Shaping a nanobody against a MarR-type protein

Our starting design is a nanobody of 112 residues, and it has no settled place on its target: the prediction cannot position it with confidence. The target is an HTH marR-type domain-containing protein from Latilactobacillus fuchuensis, and the sequence used may be just one domain of it. Every structure here is computed, and every verdict on binding is drawn from those models rather than from measurement.

Target sequence: MVNQLEKMISIYNRMIREYLNRELRPYNLSESNFYYVLFICDQPGISQKQLLHQLFRQQSIVTKAVNYLIKNDWIEMVIDPNDKRQRLLYPTEHAKAVYPAIKKIAMAGSDYAQTGLTPTETETLNHLVEKAVKHLAPPDQSFE

Starting nanobody: EVQLVESGGGLVQAGGSLRLSCVASGISIKDSFMAWYRQPPGNERDWVATINNNGTAYADSVKGRFTVSRDNAKNTLYLQMNSLEPEDTATYYCWDQKEKIWGQGTLVTVSS

Predicted starting complex, target first:
């Protein structure tokens, strides 16, 4: 029997990612890195370790995104004076200036994802997906 | 040696138009991510528009009235400003991401 749920979730995710990439292209950002700009603007001085924990991503993926954002004047990295192994991340003037526009794109992406769904249907979908994710996650393996 | 030089500012009546130019020297603007910013008198520098090879984006306050473009052969970035309002009064700067440099600015004054 074909797994219709897996197929439809995969397609859904791809459509949302393509929407975000199209909207972010004029900013030299993509769906794979723009949320880092938002998180760092919201939490200036967040460590790279804390960022990885909040995003539940592999360290290599986070490092690649952070390096891109530093190179392209989105964020700055400063060594933590209280722990030289920690790297603190701060937004640049450019990031802070365009933050409202990037946040609006994130909100529009959420609206796009809800296309054709009522608020109740969206809430139910969010609940069911979260329940499934928590069941599939290892009980002793957090996303740190 | 690397410089961005803005020009085309001046005094204009509300409803009028101006075209700003930003000439780059010592660098090529081809494939660059560039932006226009403006600093109203006594205020912080605000983002106006960006341009790269994939498109343009605009601040809400100027959308539909301003158009950013560039001419790679002339190594020049442009800002076409239409339907100008007194709130558009500011010193306008161009910015290049790669070199992390700003121009010296050109003053635009929009009178009522």
């Amino acid at each position: 029997m074909v797994n219709q749920l897996e197929k439809m979730i995969s397609i859904y995710n791809r459509m949302i990612r393509e929407y975000l990439n199209r909207e972010l292209r004029p900013y030299n950002l993509s769906e794979s890195n723009f949320y880092y700009v938002l998180f760092i603007c919201d939490q200036p001085g967040i460590s790279q370790k804390q960022l990885l924990h909040q995003l539940f991503r592999q360290q290599s993926i986070v490092t690649k995104a952070v390096n891109y954002l530093i190179k392209n004047d989105w964020i700055e990295m400063v060594i933590d004076p209280n722990d030289k192994r920690q790297r603190l991340l701060y937004p640049t003037e450019h990031a802070k200036a365009v933050y409202p526009a990037i946040k609006k794109i994130a909100m529009a992406g959420s609206d796009y994802a809800q296309t054709g769904l009522t608020p109740t249907e969206t809430e139910t979908l969010n609940h069911l997906v979260e329940k499934a994710v928590k069941h599939l996650a290892p009980p002793d393996q957090s996303f740190e | 040696e690397v410089q961005l030089v803005e020009s085309g500012g001046g005094l204009v009546q509300a409803g009028g138009s101006l075209r700003l130019s930003c000439v780059a020297s010592g660098i090529s603007i081809k494939d660059s991510f560039m932006a226009w910013y403006r600093q109203p008198p006594g205020n912080e520098r605000d983002w106006v528009a960006t341009i790269n090879n994939n498109g343009t984006a605009y601040a809400d306050s100027v959308k539909g009235r301003f158009t950013v473009s560039r001419d790679n052969a002339k190594n020049t970035l442009y800002l076409q400003m239409n339907s100008l309002e007194p709130e558009d009064t500011a010193t306008y700067y161009c910015w290049d991401q790669k070199e992390k440099i700003w121009g010296q600015g050109t003053l635009v004054t929009v009178s009522s």

Residues are numbered sequentially along each chain, not by an antibody scheme. Each step makes one swap in the working design, meaning the best design so far, and is judged against it.

Step 1. Once Thr50→Val is made in the nanobody's CDR2, the predicted interaction with the target is strengthened. A credible pose emerges, with Val50 resting against the target's Tyr27. Valine has nearly the shape of threonine but carries a methyl in place of the hydroxyl, so a reasonable inference is that a nonpolar surface suits the neighboring aromatic ring. Val50 enters the working design.

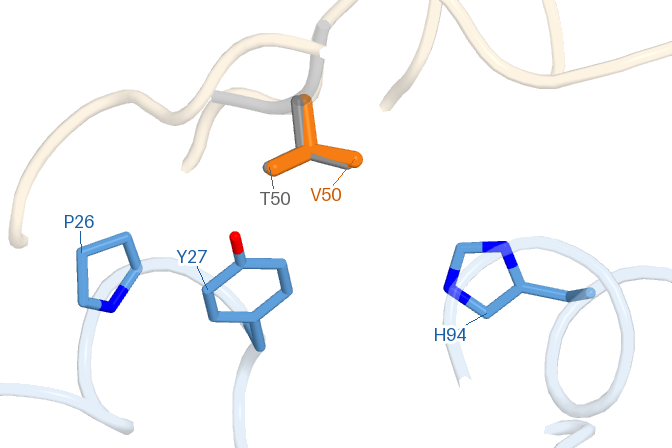
Thr50→Val beside the target's Pro26, Tyr27 and His94, with the old side chain in gray, the new one in orange and target residues in blue. The close-ups each come from a single predicted structure, whose polar contacts are dashed; only those that persist from model to model count as bonds in the text.

Step 2. With Lys100→Tyr in CDR3, predicted binding goes down sharply. Lys100 donates a hydrogen bond to the backbone of the target's Ile70 and lies against its Asp73, whereas the tyrosine variant cannot be placed reliably. Lysine offers a flexible chain with a positive tip, well suited to reaching a backbone carbonyl near an acidic residue. A rigid, neutral ring probably cannot copy that. Lys100 stays.

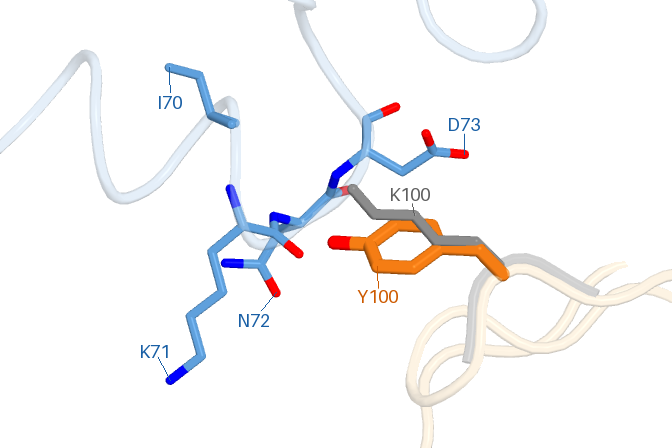
Lys100→Tyr, laid onto the earlier design's pose, with the target's Ile70, Lys71, Asn72 and Asp73.

Step 3. Modelled binding by the Val50→Gly variant trails that of the working design. Glycine has no side chain to set against the target's Tyr27, and the position no longer makes any consistent contact. Taken with the threonine result, this suggests that position 50 benefits from having some bulk and from that bulk being nonpolar. We keep valine.

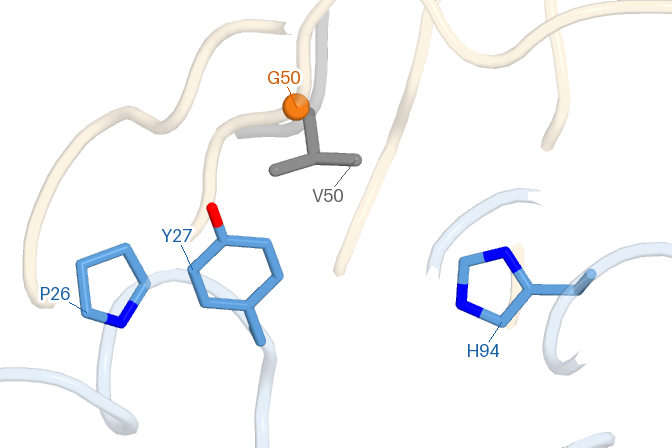
Val50→Gly near the target's Pro26, Tyr27 and His94.

Step 4. For Asn52→Asp in CDR2, the prediction is a large impairment. Asn52 hydrogen-bonds to the backbone of the target's Arg25 and touches Pro26; with aspartate, the pose becomes uncertain. The two side chains are almost the same size, but aspartate replaces the amide NH2 with a charged oxygen. It cannot donate to a backbone carbonyl and is likely to be repelled by one. Asn52 stays.

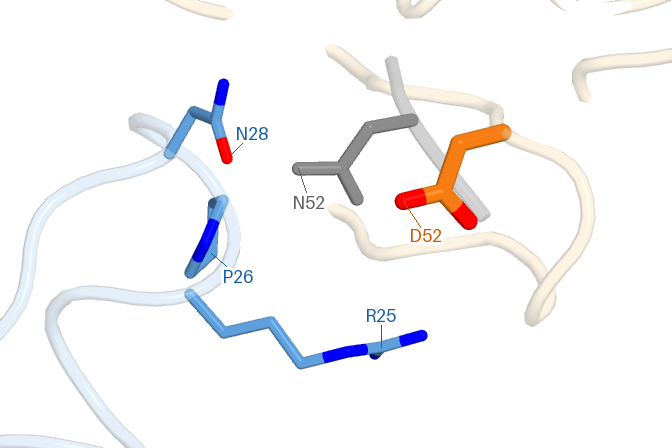
Asn52→Asp with the target's Arg25, Pro26 and Asn28.

Step 5. The Lys100→Ser variant is expected to bind the target much worse. The lysine's hold on the target's Ile70 backbone and Asp73 gives way to a complex with no dependable arrangement. Since a small residue does poorly just as a large ring does, crowding alone is an unlikely explanation. What both lack is lysine's flexible reach and its charge. The swap is dropped.

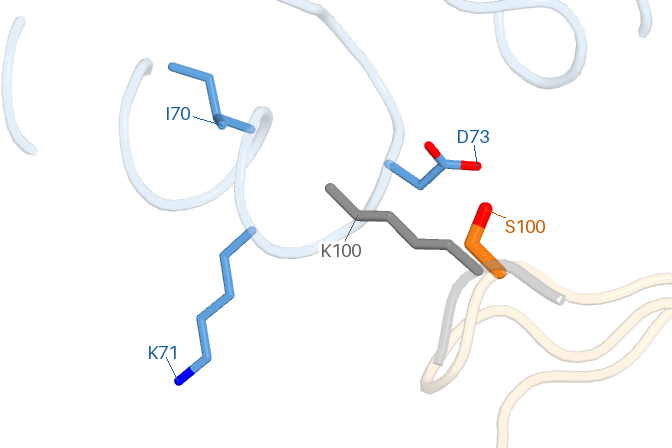
Lys100→Ser with the target's Ile70, Lys71 and Asp73.

Step 6. Once Ala57→Pro is introduced in CDR2, the nanobody becomes a much tighter binder in the prediction. Alanine touches only the target's Tyr27, while proline covers both Pro26 and Tyr27. Proline rings pack well against aromatics, and proline also restricts its own backbone, so both extra contact and a steadier loop may contribute. The gain comes even though the nanobody's Phe33 loses touch with the target's His94, and its Trp47 with Tyr27. Pro57 is carried forward.

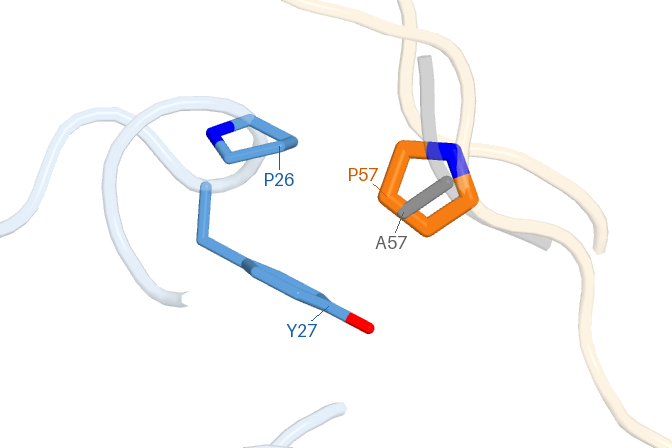
Ala57→Pro with the target's Pro26 and Tyr27.

Step 7. Once Phe33→Thr is made in CDR1, the modelled interaction is strengthened. Phenylalanine lies against the target's Tyr27 and Asn28, and the smaller threonine keeps only Asn28. Meanwhile Trp47, in the nanobody's framework, regains its contact with Tyr27. One reading is that trimming position 33 lets the surfaces settle so that tryptophan can reach the tyrosine. A residue can touch less and still improve the whole. Thr33 joins Val50 and Pro57 in the working design.

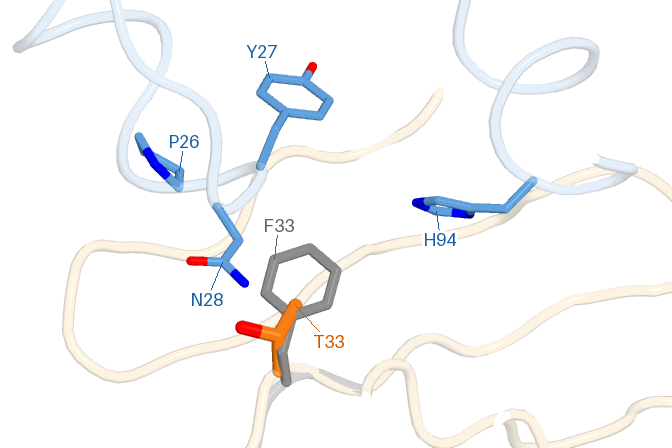
Phe33→Thr with the target's Pro26, Tyr27, Asn28 and His94.

Step 8. With Asp31→Asn in CDR1, computed binding stays about where it is. Neither residue makes a lasting contact with the target, so removing the negative charge presumably has little to act on. Compare position 52, where exchanging these same two amino acids at a contact site matters greatly. Asp31 is retained.

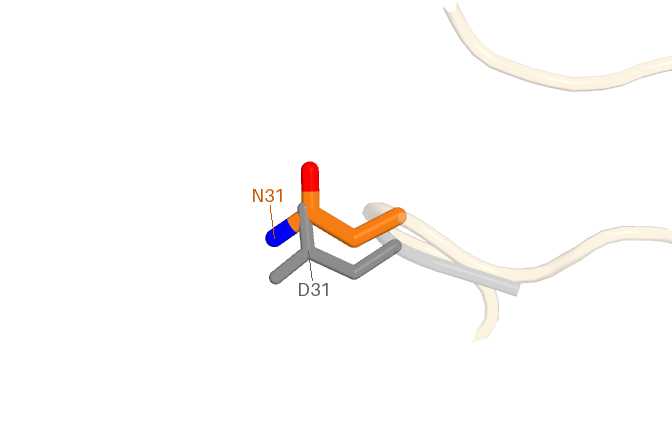
Asp31→Asn, with no target residue close enough to be drawn.

Step 9. Predicted binding by the Lys100→Ser variant, now built with Pro57 and Thr33 present, trails that of the working design by a wide margin. This time there is a pose to inspect. Serine forms a hydrogen bond to the target's Asp73, but the lysine's bond to the Ile70 backbone is gone, and the nanobody's Trp95 loses its own hydrogen bond to Asp73. The new bond apparently does not make up for those it displaces. Lys100 remains.

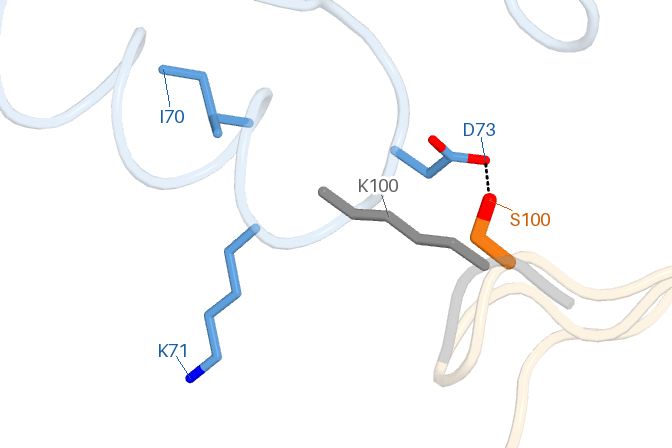
Lys100→Ser with the target's Ile70, Lys71 and Asp73.

Step 10. For Lys98→Ser in CDR3, the prediction is a wash. Both side chains only graze the target's Lys71, and although the nanobody's Trp47 loses contact with the target's Ala101, the overall result hardly moves. Two lysines in one loop can thus play very different roles: the one at 100 makes a specific bond, while this one sits at the margin. The working design keeps Lys98.

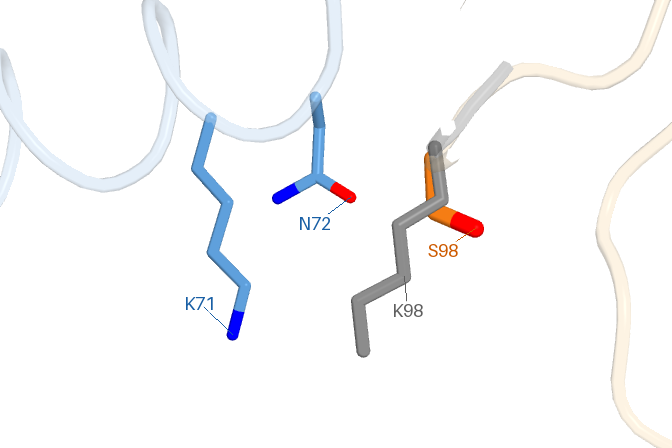
Lys98→Ser near the target's Lys71 and Asn72.

Step 11. The Ser28→Thr variant, altered in CDR1, is expected to bind about as well as the working design. The swap adds a methyl group at a position that has no regular contact with the target before or after, so there seems to be nothing for the extra carbon to meet. The nanobody keeps Ser28.

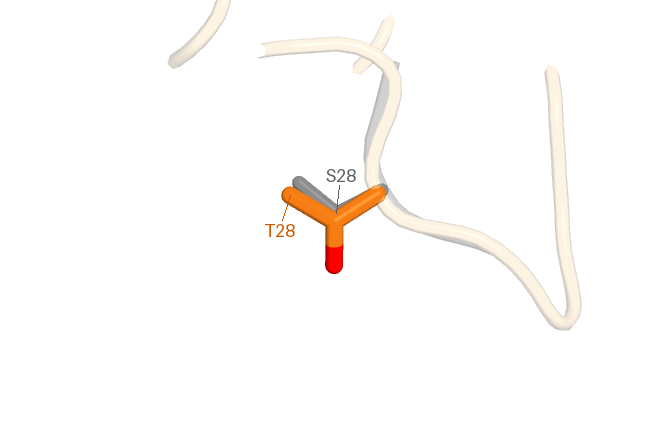
Ser28→Thr, with no target residue near enough to be shown.

Step 12. Once Gln97→Asn is introduced in CDR3, the nanobody becomes a far weaker binder by prediction. Gln97 hydrogen-bonds to the target's Asn28 and to the backbone of Asn72, against which it also packs, tying together two loops that lie far apart in sequence. With asparagine, no trustworthy pose is found. The amide is the same but the chain is one carbon shorter, which points to reach as the likely requirement. Gln97 stays.

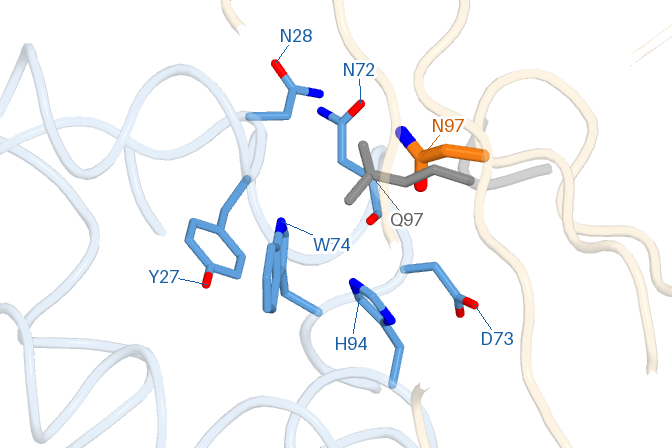
Gln97→Asn, laid onto the earlier design's pose, with target residues including Asn28, Asn72 and Asp73.

Step 13. Once Trp95→Phe is made in CDR3, the predicted interaction is severely undermined. Tryptophan does two jobs here: its ring NH donates a hydrogen bond to the target's Asp73, and its broad surface lies against Asp73 and His94. The phenylalanine variant has no clear placement. It remains aromatic but gives up both the donor and some area, and this swap cannot tell us which matters more. Trp95 is kept.

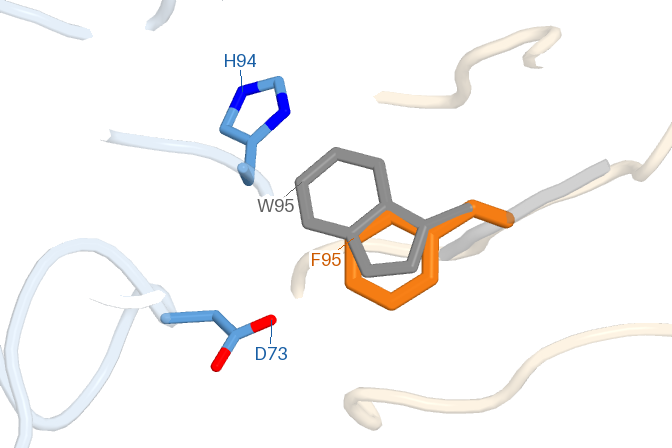
Trp95→Phe, laid onto the earlier design's pose, with the target's Asp73 and His94.

Step 14. With Gly55→Pro in CDR2, modelled binding is essentially unchanged. Either residue just brushes the target's Pro26. The nanobody's Val50, whose contact with Tyr27 has lapsed in the working design, picks it up again without evident benefit. Unlike at position 57, proline gains no real packing surface here, which may be why it adds nothing. Gly55 stays.

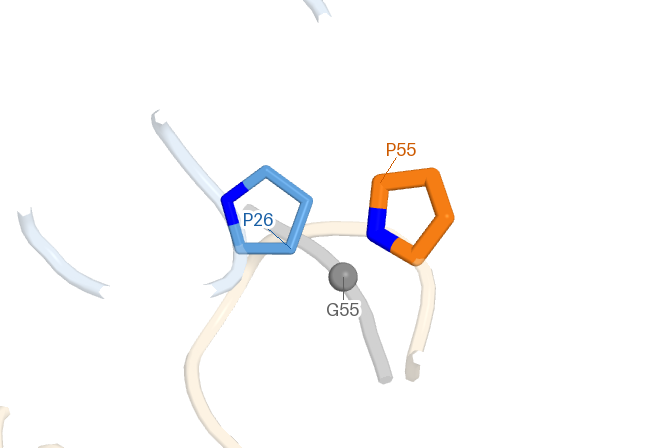
Gly55→Pro next to the target's Pro26.

Step 15. Computed binding by the Asn52→Gly variant falls short of the working design's. By now Asn52 hydrogen-bonds to the backbone of both Arg25 and Pro26 on the target and packs against Pro26, whereas glycine makes only glancing contact with that proline. The effects spread: the nanobody's Trp47 leaves Tyr27 and its Asp60 loses a salt bridge to the target's Lys104, although Val50 again meets Tyr27. The asparagine seems to help hold the wider interface in register, and it is retained.

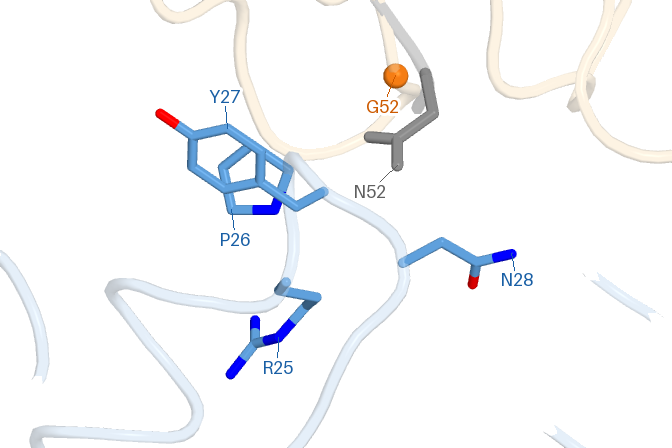
Asn52→Gly with the target's Arg25, Pro26, Tyr27 and Asn28.

Step 16. For Trp95→Lys, the prediction is a heavy impairment. A lysine might in principle pair with the target's Asp73, yet the tryptophan's contacts with Asp73 and His94 are replaced by an uncertain pose. Phenylalanine offers a ring without a donor and lysine a donor without a ring. Since neither suffices, the site probably wants both in the geometry tryptophan supplies. Trp95 remains.

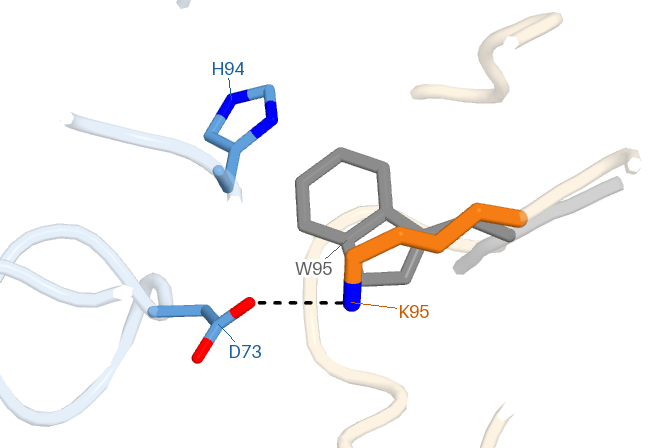
Trp95→Lys with the target's Asp73 and His94.

Step 17. The Asn52→Arg variant is expected to bind much worse. Asparagine's bonds to the backbone of the target's Arg25 and Pro26 give way to a complex that cannot be modelled with confidence. Arginine has donors to spare, but it is much longer and brings a positive charge toward Arg25. Across aspartate, glycine and arginine, the consistent inference is that this position needs a short, neutral donor. Asn52 stays.

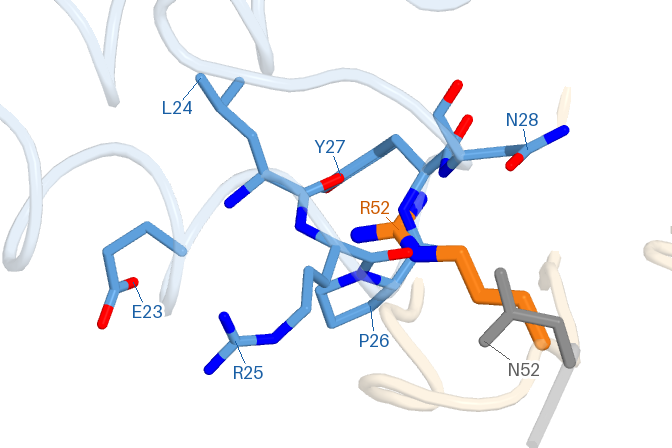
Asn52→Arg, laid onto the earlier design's pose, with the target's residues from Glu23 through Asn28.

Step 18. Once Thr33→Met is introduced, the nanobody becomes a weaker predicted binder. Threonine touches only the target's Asn28. Methionine extends to Tyr27 as well, and the nanobody's Trp47 loses its contact with that tyrosine. This repeats the arrangement seen with phenylalanine just before step 7, supporting the idea that, with Pro57 in place, a large residue at 33 keeps Trp47 from Tyr27. Thr33 is kept.

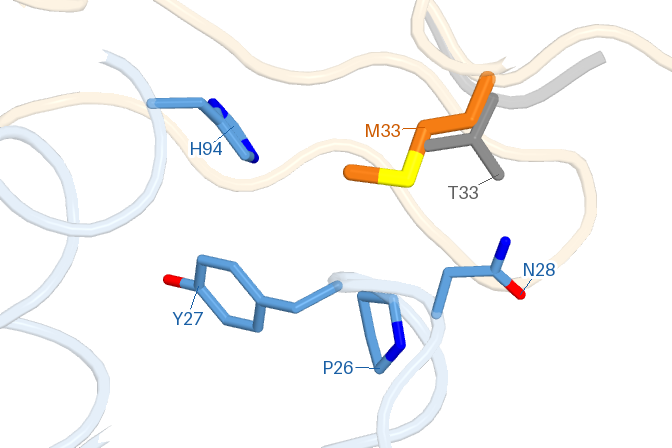
Thr33→Met with the target's Pro26, Tyr27, Asn28 and His94.

The best design overall is the one reached at step 7, carrying Thr50→Val, Ala57→Pro and Phe33→Thr. Its predicted binding is far better than that of the start, and its interface is modelled with confidence.

Final nanobody: EVQLVESGGGLVQAGGSLRLSCVASGISIKDSTMAWYRQPPGNERDWVAVINNNGTPYADSVKGRFTVSRDNAKNTLYLQMNSLEPEDTATYYCWDQKEKIWGQGTLVTVSS

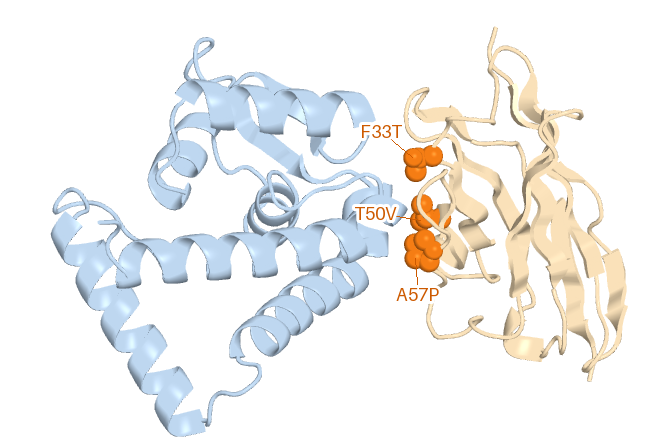
The whole final complex, with the target in pale blue, the nanobody in pale orange and the side chains that differ from the start as orange spheres.

What, then, does this target want? Around its Arg25, Pro26 and Tyr27, the predictions favor compact nonpolar packing together with a short amide that bonds to the backbone. The nanobody supplies these with Pro57 and Asn52, while Asn54 rests against Arg25. Position 33 does best with a small side chain such as threonine beside the target's Asn28. Valine is preferred at 50, although it has no steady target contact in the final model, so contacts do not fully explain its value.

Along the target's Ile70 to Asp73, the predictions favor donors of the right length and shape: Gln97 to span Asn28 and Asn72, Lys100 to reach the Ile70 backbone, and Trp95 to bond to Asp73 while covering His94.

The framework completes the modelled interface, though no swap tests it. The nanobody's Trp47 packs against the target's Tyr27, Ala97, Val98 and Ala101 and bonds to the Ala97 backbone, and its Tyr37 bonds to His94 and touches Ala97. Its Arg45 and Asp60 form salt bridges with the target's Glu93 and Lys104 respectively, and its Trp102 lies against Glu93.

The predictions argue against bulk at nanobody position 33, glycine or threonine at 50, a charged or missing side chain at 52, a shorter amide at 97, and the replacements tried for Trp95 and Lys100. They are indifferent to the swaps tried at 28, 31, 55 and 98, where the nanobody meets the target lightly or not at all.